# Designing a nanobody against a Vagococcus SseB protein

The target is an SseB protein N-terminal domain-containing protein from Vagococcus.

Target sequence: MFKELETELKTAEPKDFLTLLKEKEISDYKGYLLFNLTNIESNFYQNLEFLKDDDIWLQEELKDYAIVAQTIDNDYVLATDTSVLVIPYSLNKKDSEFFELSSIDFFIQLEEKNLNSNILAS

Starting nanobody (sequential numbering, not an antibody scheme): QVQLVESGGGLVQPGRSLRLSCAASGYILRNYGTAWYRQAPGKQRELVASILGPFPPEYADSVKGRFTISRDNGKNTVYLQMNSLKPEDTAVYYCNVGNGRYWGQGTQVTVSS

Predicted starting complex, target first:
Amino acid sequence: MFKELETELKTAEPKDFLTLLKEKEISDYKGYLLFNLTNIESNFYQNLEFLKDDDIWLQEELKDYAIVAQTIDNDYVLATDTSVLVIPYSLNKKDSEFFELSSIDFFIQLEEKNLNSNILAS
Amino acid sequence: QVQLVESGGGLVQPGRSLRLSCAASGYILRNYGTAWYRQAPGKQRELVASILGPFPPEYADSVKGRFTISRDNGKNTVYLQMNSLKPEDTAVYYCNVGNGRYWGQGTQVTVSS
Repeated sequence: MFKELETELKTAEPKDFLTLLKEKEISDYKGYLLFNLTNIESNFYQNLEFLKDDDIWLQEELKDYAIVAQTIDNDYVLATDTSVLVIPYSLNKKDSEFFELSSIDFFIQLEEKNLNSNILAS
Repeated sequence: QVQLVESGGGLVQPGRSLRLSCAASGYILRNYGTAWYRQAPGKQRELVASILGPFPPEYADSVKGRFTISRDNGKNTVYLQMNSLKPEDTAVYYCNVGNGRYWGQGTQVTVSS
């Protein structure tokens, strides 16, 4: 699925990835990863503020990241044009995972089971 | 297979410094979270310091300003510089890599007069 989408992407920007998924009417991957959810950003940042403590991400630390997916377990996938940050539902920094990949390359590797993640199922 | 080798522990007097090293093989550190934990006898294991990708390091309050975590991606090694050591820092120190997945065997640090 994601490998076929790669040839249609104009840039590595997360917004272009999400726009392409919406144009193709792809709302999920295997019912596990959910894309383009309504209110995802407001819900995510409200949760950060509600759970705020030393172990939780601050909104300013994530200012360059866009939310590209949420799992059915309420884990989050955030991205820049060059990186992906996987944040578990607990929102703890120390449990989060970082990958030097674009969104499309990240999801291709996940689909091909080449991704080493303790948070995401593949 | 992933292997982690900690080194640099020892017996030192209060106020002195130590540098712990954690060399990883079979794993690439720069892409994942790395951390140092410690466990004193009879106590629970506690986080000391951590690095996640390009983000600033995080530290336990008890070590802020005295300890520094760093990573050398070229050597695939994580370090913990421990300055102004106190008796309360006495513990086995463990490195943890792979976004929490892999643990070293630990290195003993003893701070005693």

None of these binders has been made or assayed, so every structure and binding effect is a prediction.

## Design 1

Q: What happens when the starting binder takes R30F in CDR1 and F55P in CDR2?

A: The pair is predicted to be harmful. In the baseline, R30 forms a salt bridge with target E100, and F55 rests against target W57, Y65, L85 and F98. With both replaced, the binder finds no reliable pose, and either mutation could be responsible.

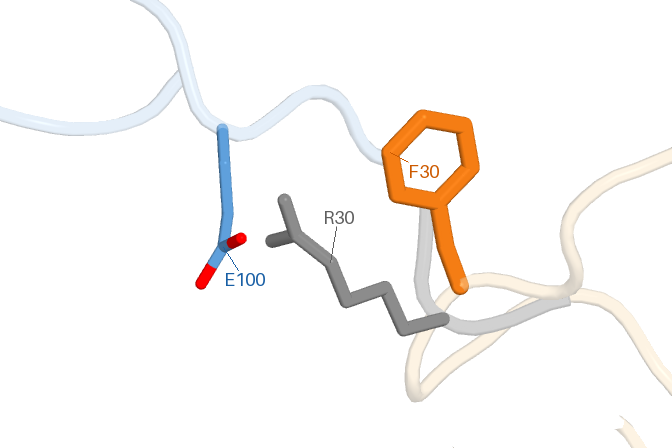
R30F near target E100, with the variant laid onto the earlier pose (old side chain gray, new orange, target residues blue). In every panel, a dashed line is a polar contact in that particular model; only those that persist from model to model count as bonds in the text.

## Design 2

Q: How do Y27K in CDR1 and F55E fare?

A: Together they are predicted to be harmful. Y27 only grazes target N116, whereas F55 sits in a hydrophobic patch that probably suits a charged glutamate poorly. No dependable pose emerges to check that idea.

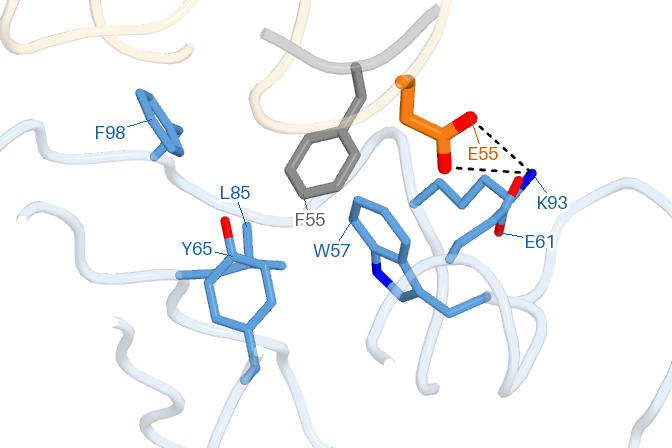
F55E with target W57, Y65, L85 and F98.

## Design 3

Q: What about Y32S in CDR1 with F55A?

A: This combination is predicted to be harmful. Small side chains replace the rings that lie against target F99 and N116 (Y32) and the hydrophobic patch (F55), and the pose becomes uncertain. All three designs so far remove F55, which suggests it matters, though none isolates it.

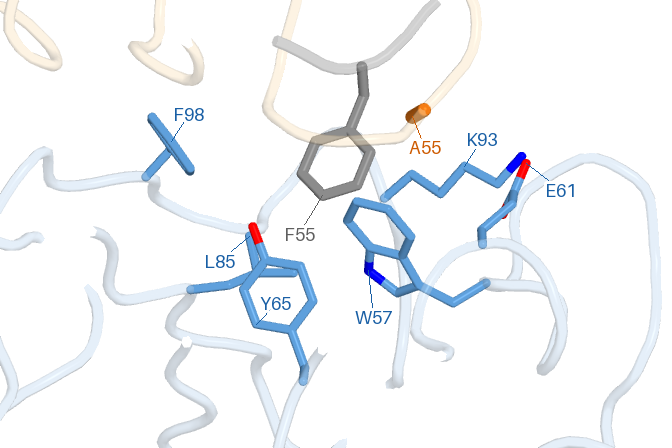
F55A with target W57, Y65, L85 and F98.

## Design 4

Q: What does N99G in CDR3 do?

A: It is predicted to be harmless, with no gain, so the baseline stays. Asparagine just brushes target N118, and glycine just brushes target K94 and D95, so little is at stake.

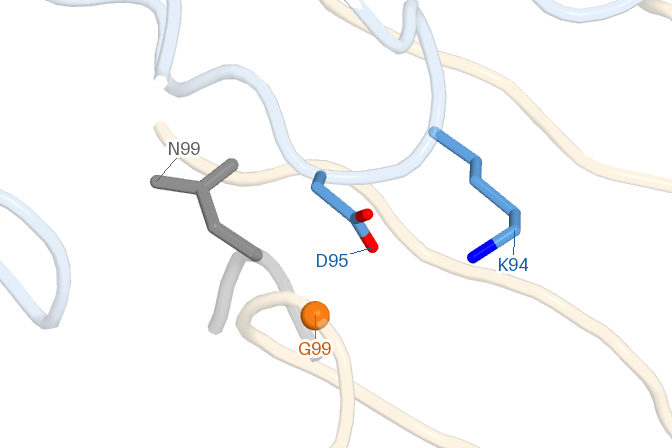
N99G near target K94 and D95, with the old binder laid onto the new pose.

## Design 5

Q: And G100F, next along CDR3?

A: This mutation is predicted to be harmless but no improvement, and is not kept. Glycine has no stable contact, while phenylalanine leans on target K94. Binder Y27 and G33 also gain hydrogen bonds to target N118 and S96, so extra contacts need not mean a better design.

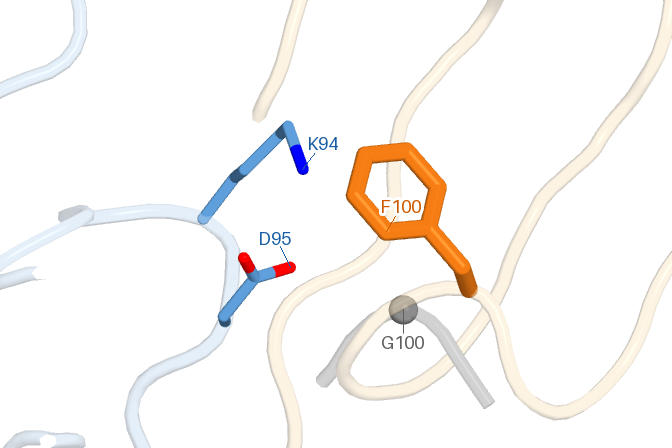
G100F near target K94 and D95, with the old binder laid onto the new pose.

## Design 6

Q: What follows from R30S and G33Y, both in CDR1?

A: The pair is predicted to be very helpful and becomes the baseline. S30 gives up the salt bridge to target E100, while Y33 lies against target K94, which glycine did not engage. Binder N99 now contacts K94 and hydrogen-bonds to target D95, and Y27 bonds to target N118, although Y32 and L52 lose some packing. A ring against lysine's hydrocarbon stem is a plausible benefit, but neither mutation is tried alone.

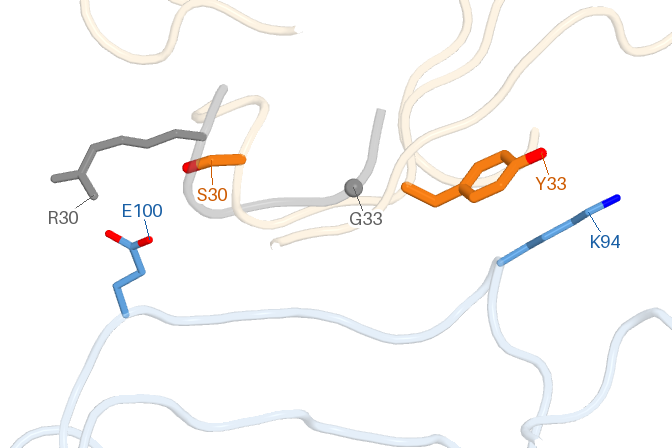
R30S and G33Y with target E100 and K94.

## Design 7

Q: What is the effect of N99V on this baseline?

A: It is predicted to be very harmful. Valine still touches target K94 but cannot make asparagine's hydrogen bond to target D95. That bond, absent when N99G was tried, now appears important.

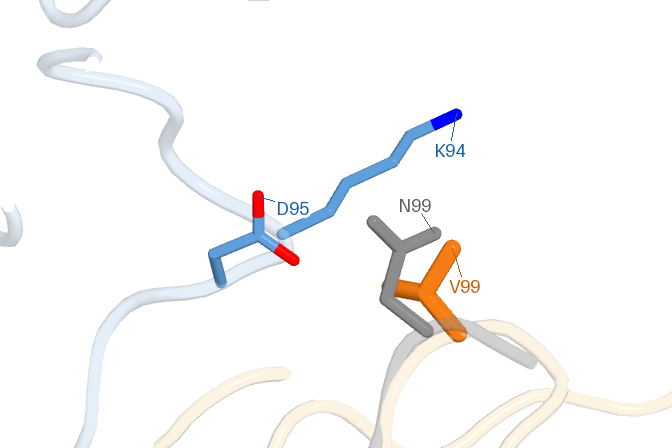
N99V with target K94 and D95.

## Design 8

Q: How does N99D compare with the baseline?

A: Aspartate is predicted to be harmful. It keeps asparagine's shape and the contact with target K94, but replaces a hydrogen-bond donor with a negative charge beside target D95. The lost bond and the repulsion probably both count, and N99 stays.

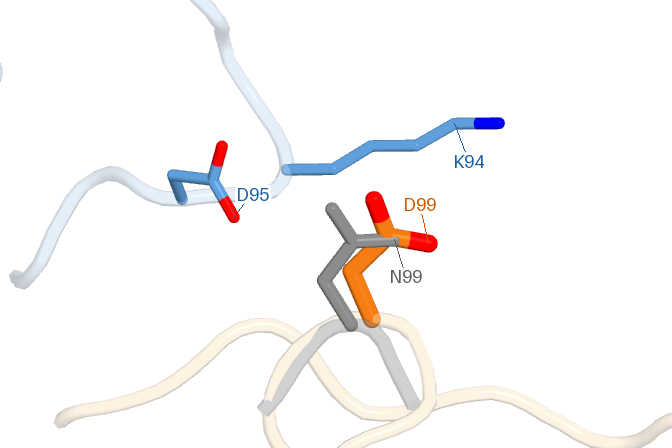
N99D with target K94 and D95.

## Design 9

Q: What does L52F in CDR2 bring?

A: The mutation is predicted to be helpful and joins the baseline. Leucine contacts target W57 and S96. Phenylalanine keeps both and also reaches target L85, E97 and F98, suggesting that its broader ring fills this partly aromatic surface better.

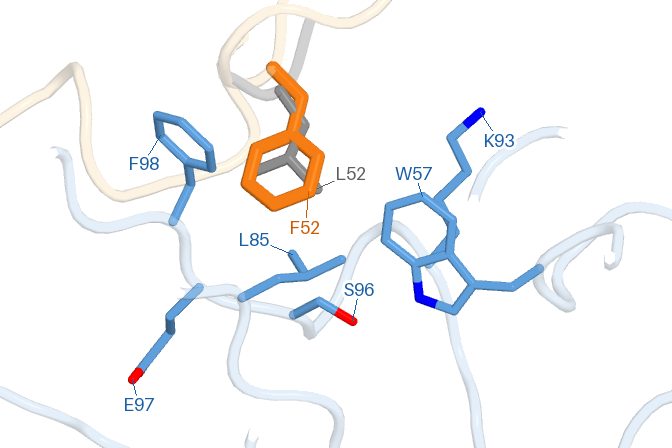
L52F with target W57, L85, S96, E97 and F98.

## Design 10

Q: What happens with E58D in CDR2?

A: It is predicted to be harmless, without benefit, and is set aside. Glutamate only skims target K93 here, and the shorter aspartate has no lasting contact. Binder N99 gains packing against target D95, to no evident effect.

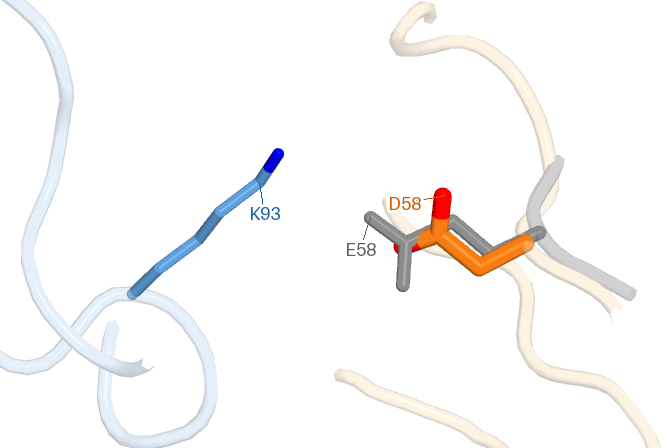
E58D near target K93.

## Design 11

Q: How does Y32K in CDR1 turn out?

A: The swap is predicted to be harmful. Tyrosine rests on target E97 and hydrogen-bonds to the backbone of target N116. Lysine forms a salt bridge with E97, and binder N31 takes over bonding to N116. These gains apparently fail to make up for the ring, perhaps because exposed salt bridges are often weak.

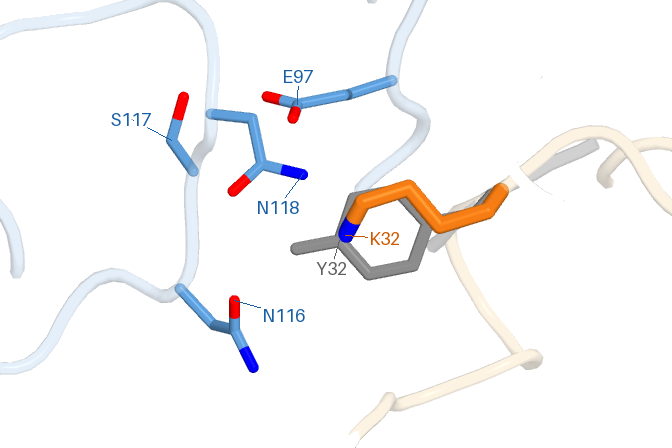
Y32K with target E97 and N116.

## Design 12

Q: What do G53Y and P54Q do together in CDR2?

A: They are predicted to be very harmful. Where glycine grazed target F98, Y53 contacts target W57, Y65 and F98 and hydrogen-bonds to Y65. However, Q54 loses proline's contact with F98, and binder F52 loses target L85, E97 and F98. Replacing a flexible glycine and a rigid proline may reshape the loop, though their effects cannot be separated.

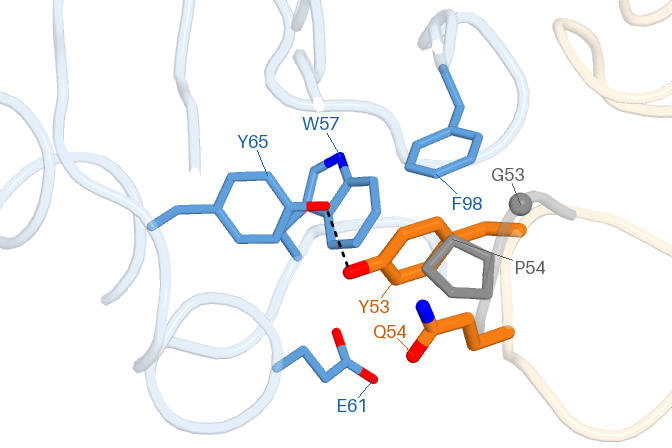
G53Y and P54Q with target W57, Y65 and F98.

## Design 13

Q: What comes of Y33W in CDR1?

A: Tryptophan is predicted to be helpful and is carried forward. Both rings lie against target K94, so the contacts alone do not explain the gain. The larger ring may cover the lysine more fully.

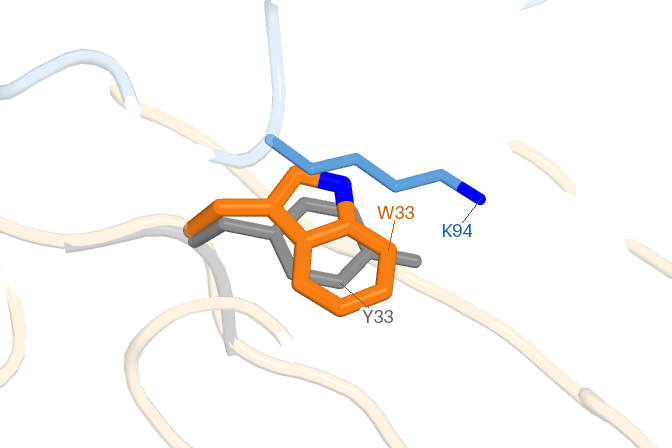
Y33W with target K94.

## Design 14

Q: How does F55M fare?

A: This mutation is predicted to be harmful. Phenylalanine now contacts target W57 and Y65; methionine keeps W57 but trades Y65 for target E61. Binder E58 also loses its salt bridge to target K93. A flexible hydrophobic chain seems a poor substitute for a ring here.

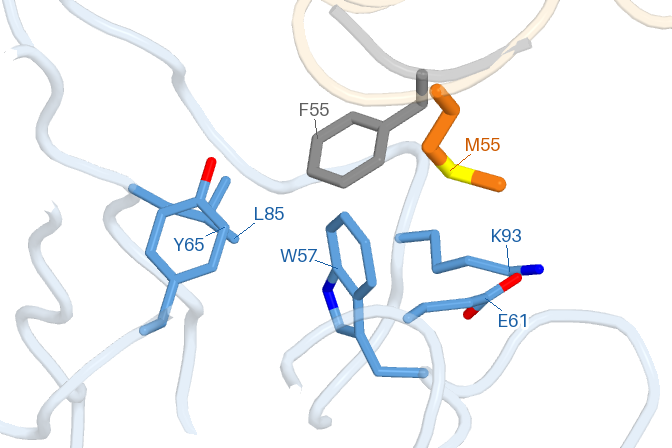
F55M with target W57, E61 and Y65.

## Design 15

Q: What does E58D do on the present baseline?

A: It is again predicted to be harmless, and again not adopted. This time glutamate forms a salt bridge with target K93 while sitting near the like-charged target E61. Aspartate loses both interactions, so attraction and repulsion may roughly cancel.

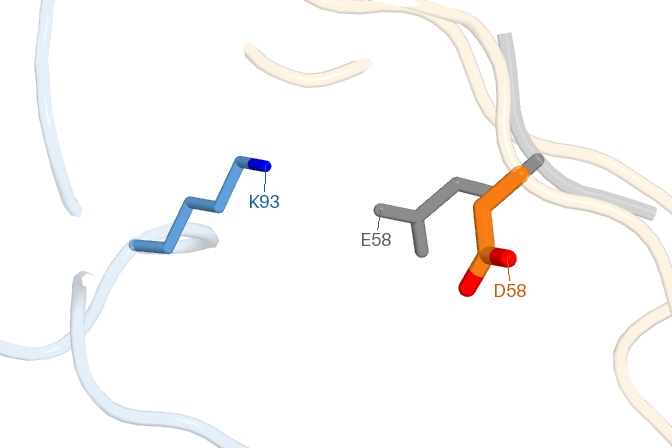
E58D near target K93.

## Design 16

Q: What results from Y27T in CDR1 with F55W?

A: The two are predicted to be helpful and enter the baseline. T27 gives up tyrosine's hydrogen bond to target N118. W55 keeps target W57 and Y65, adds E61, L85 and F98, and hydrogen-bonds to the E61 backbone. Tryptophan's size and ring NH offer a likely explanation, but the credit belongs to the pair.

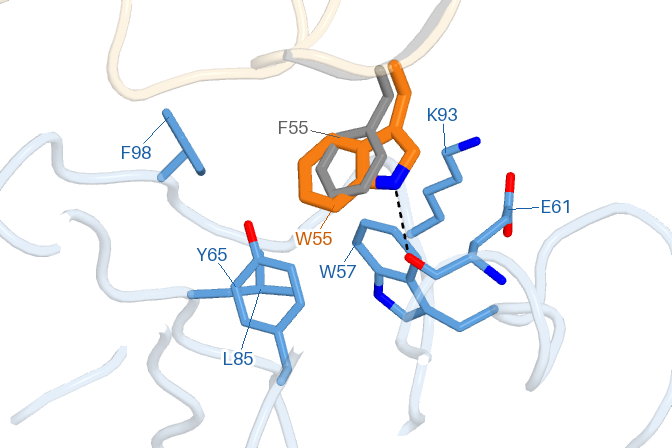
F55W with target W57, E61, Y65, L85 and F98.

## Design 17

Q: What does Y102K in CDR3 change?

A: It is predicted to be harmless but no better, leaving the baseline in place. Tyrosine scarcely reaches target N118 and lysine makes no consistent contact, so this position seems peripheral.

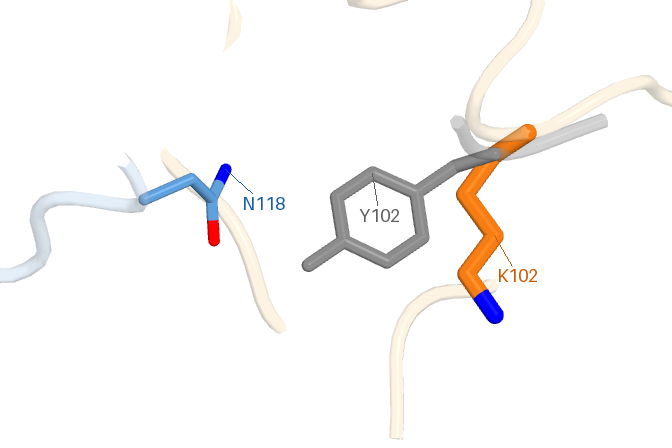
Y102K near target N118.

## The final design

The best is design 16, which carries Y27T, R30S, G33W, L52F and F55W. It is predicted to be far better than the start, with a confidently modelled interface.

Final sequence: QVQLVESGGGLVQPGRSLRLSCAASGTILSNYWTAWYRQAPGKQRELVASIFGPWPPEYADSVKGRFTISRDNGKNTVYLQMNSLKPEDTAVYYCNVGNGRYWGQGTQVTVSS

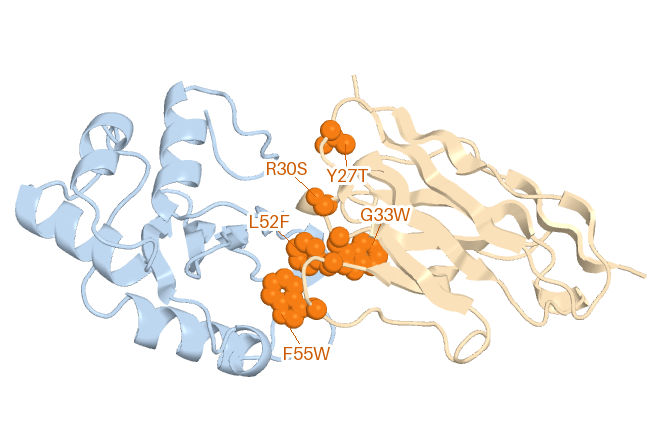
The final complex, with the target pale blue, the binder pale orange and side chains that differ from the start as orange spheres.

## What this target wants

The predictions favor large aromatic residues in CDR2: F52 and W55 cover the target patch formed by W57, Y65, L85 and F98, with binder P54 also against F98. In CDR1 they favor tryptophan at 33 against target K94 and tyrosine at 32 against target E97. In CDR3 they favor asparagine at 99, a neutral hydrogen-bond donor for target D95. Binder N31 adds a backbone bond to target F98, and R101 rests on target N118.

The predictions disfavor valine or aspartate at binder position 99, lysine at 32, methionine at 55, and the G53Y and P54Q pair. Proline, glutamate and alanine at 55 are also suspect, though each is tried only alongside another mutation. The substitutions tried at 58, 100 and 102 make little difference. Overall, well-placed rings and hydrogen bonds appear to count for more here than salt bridges.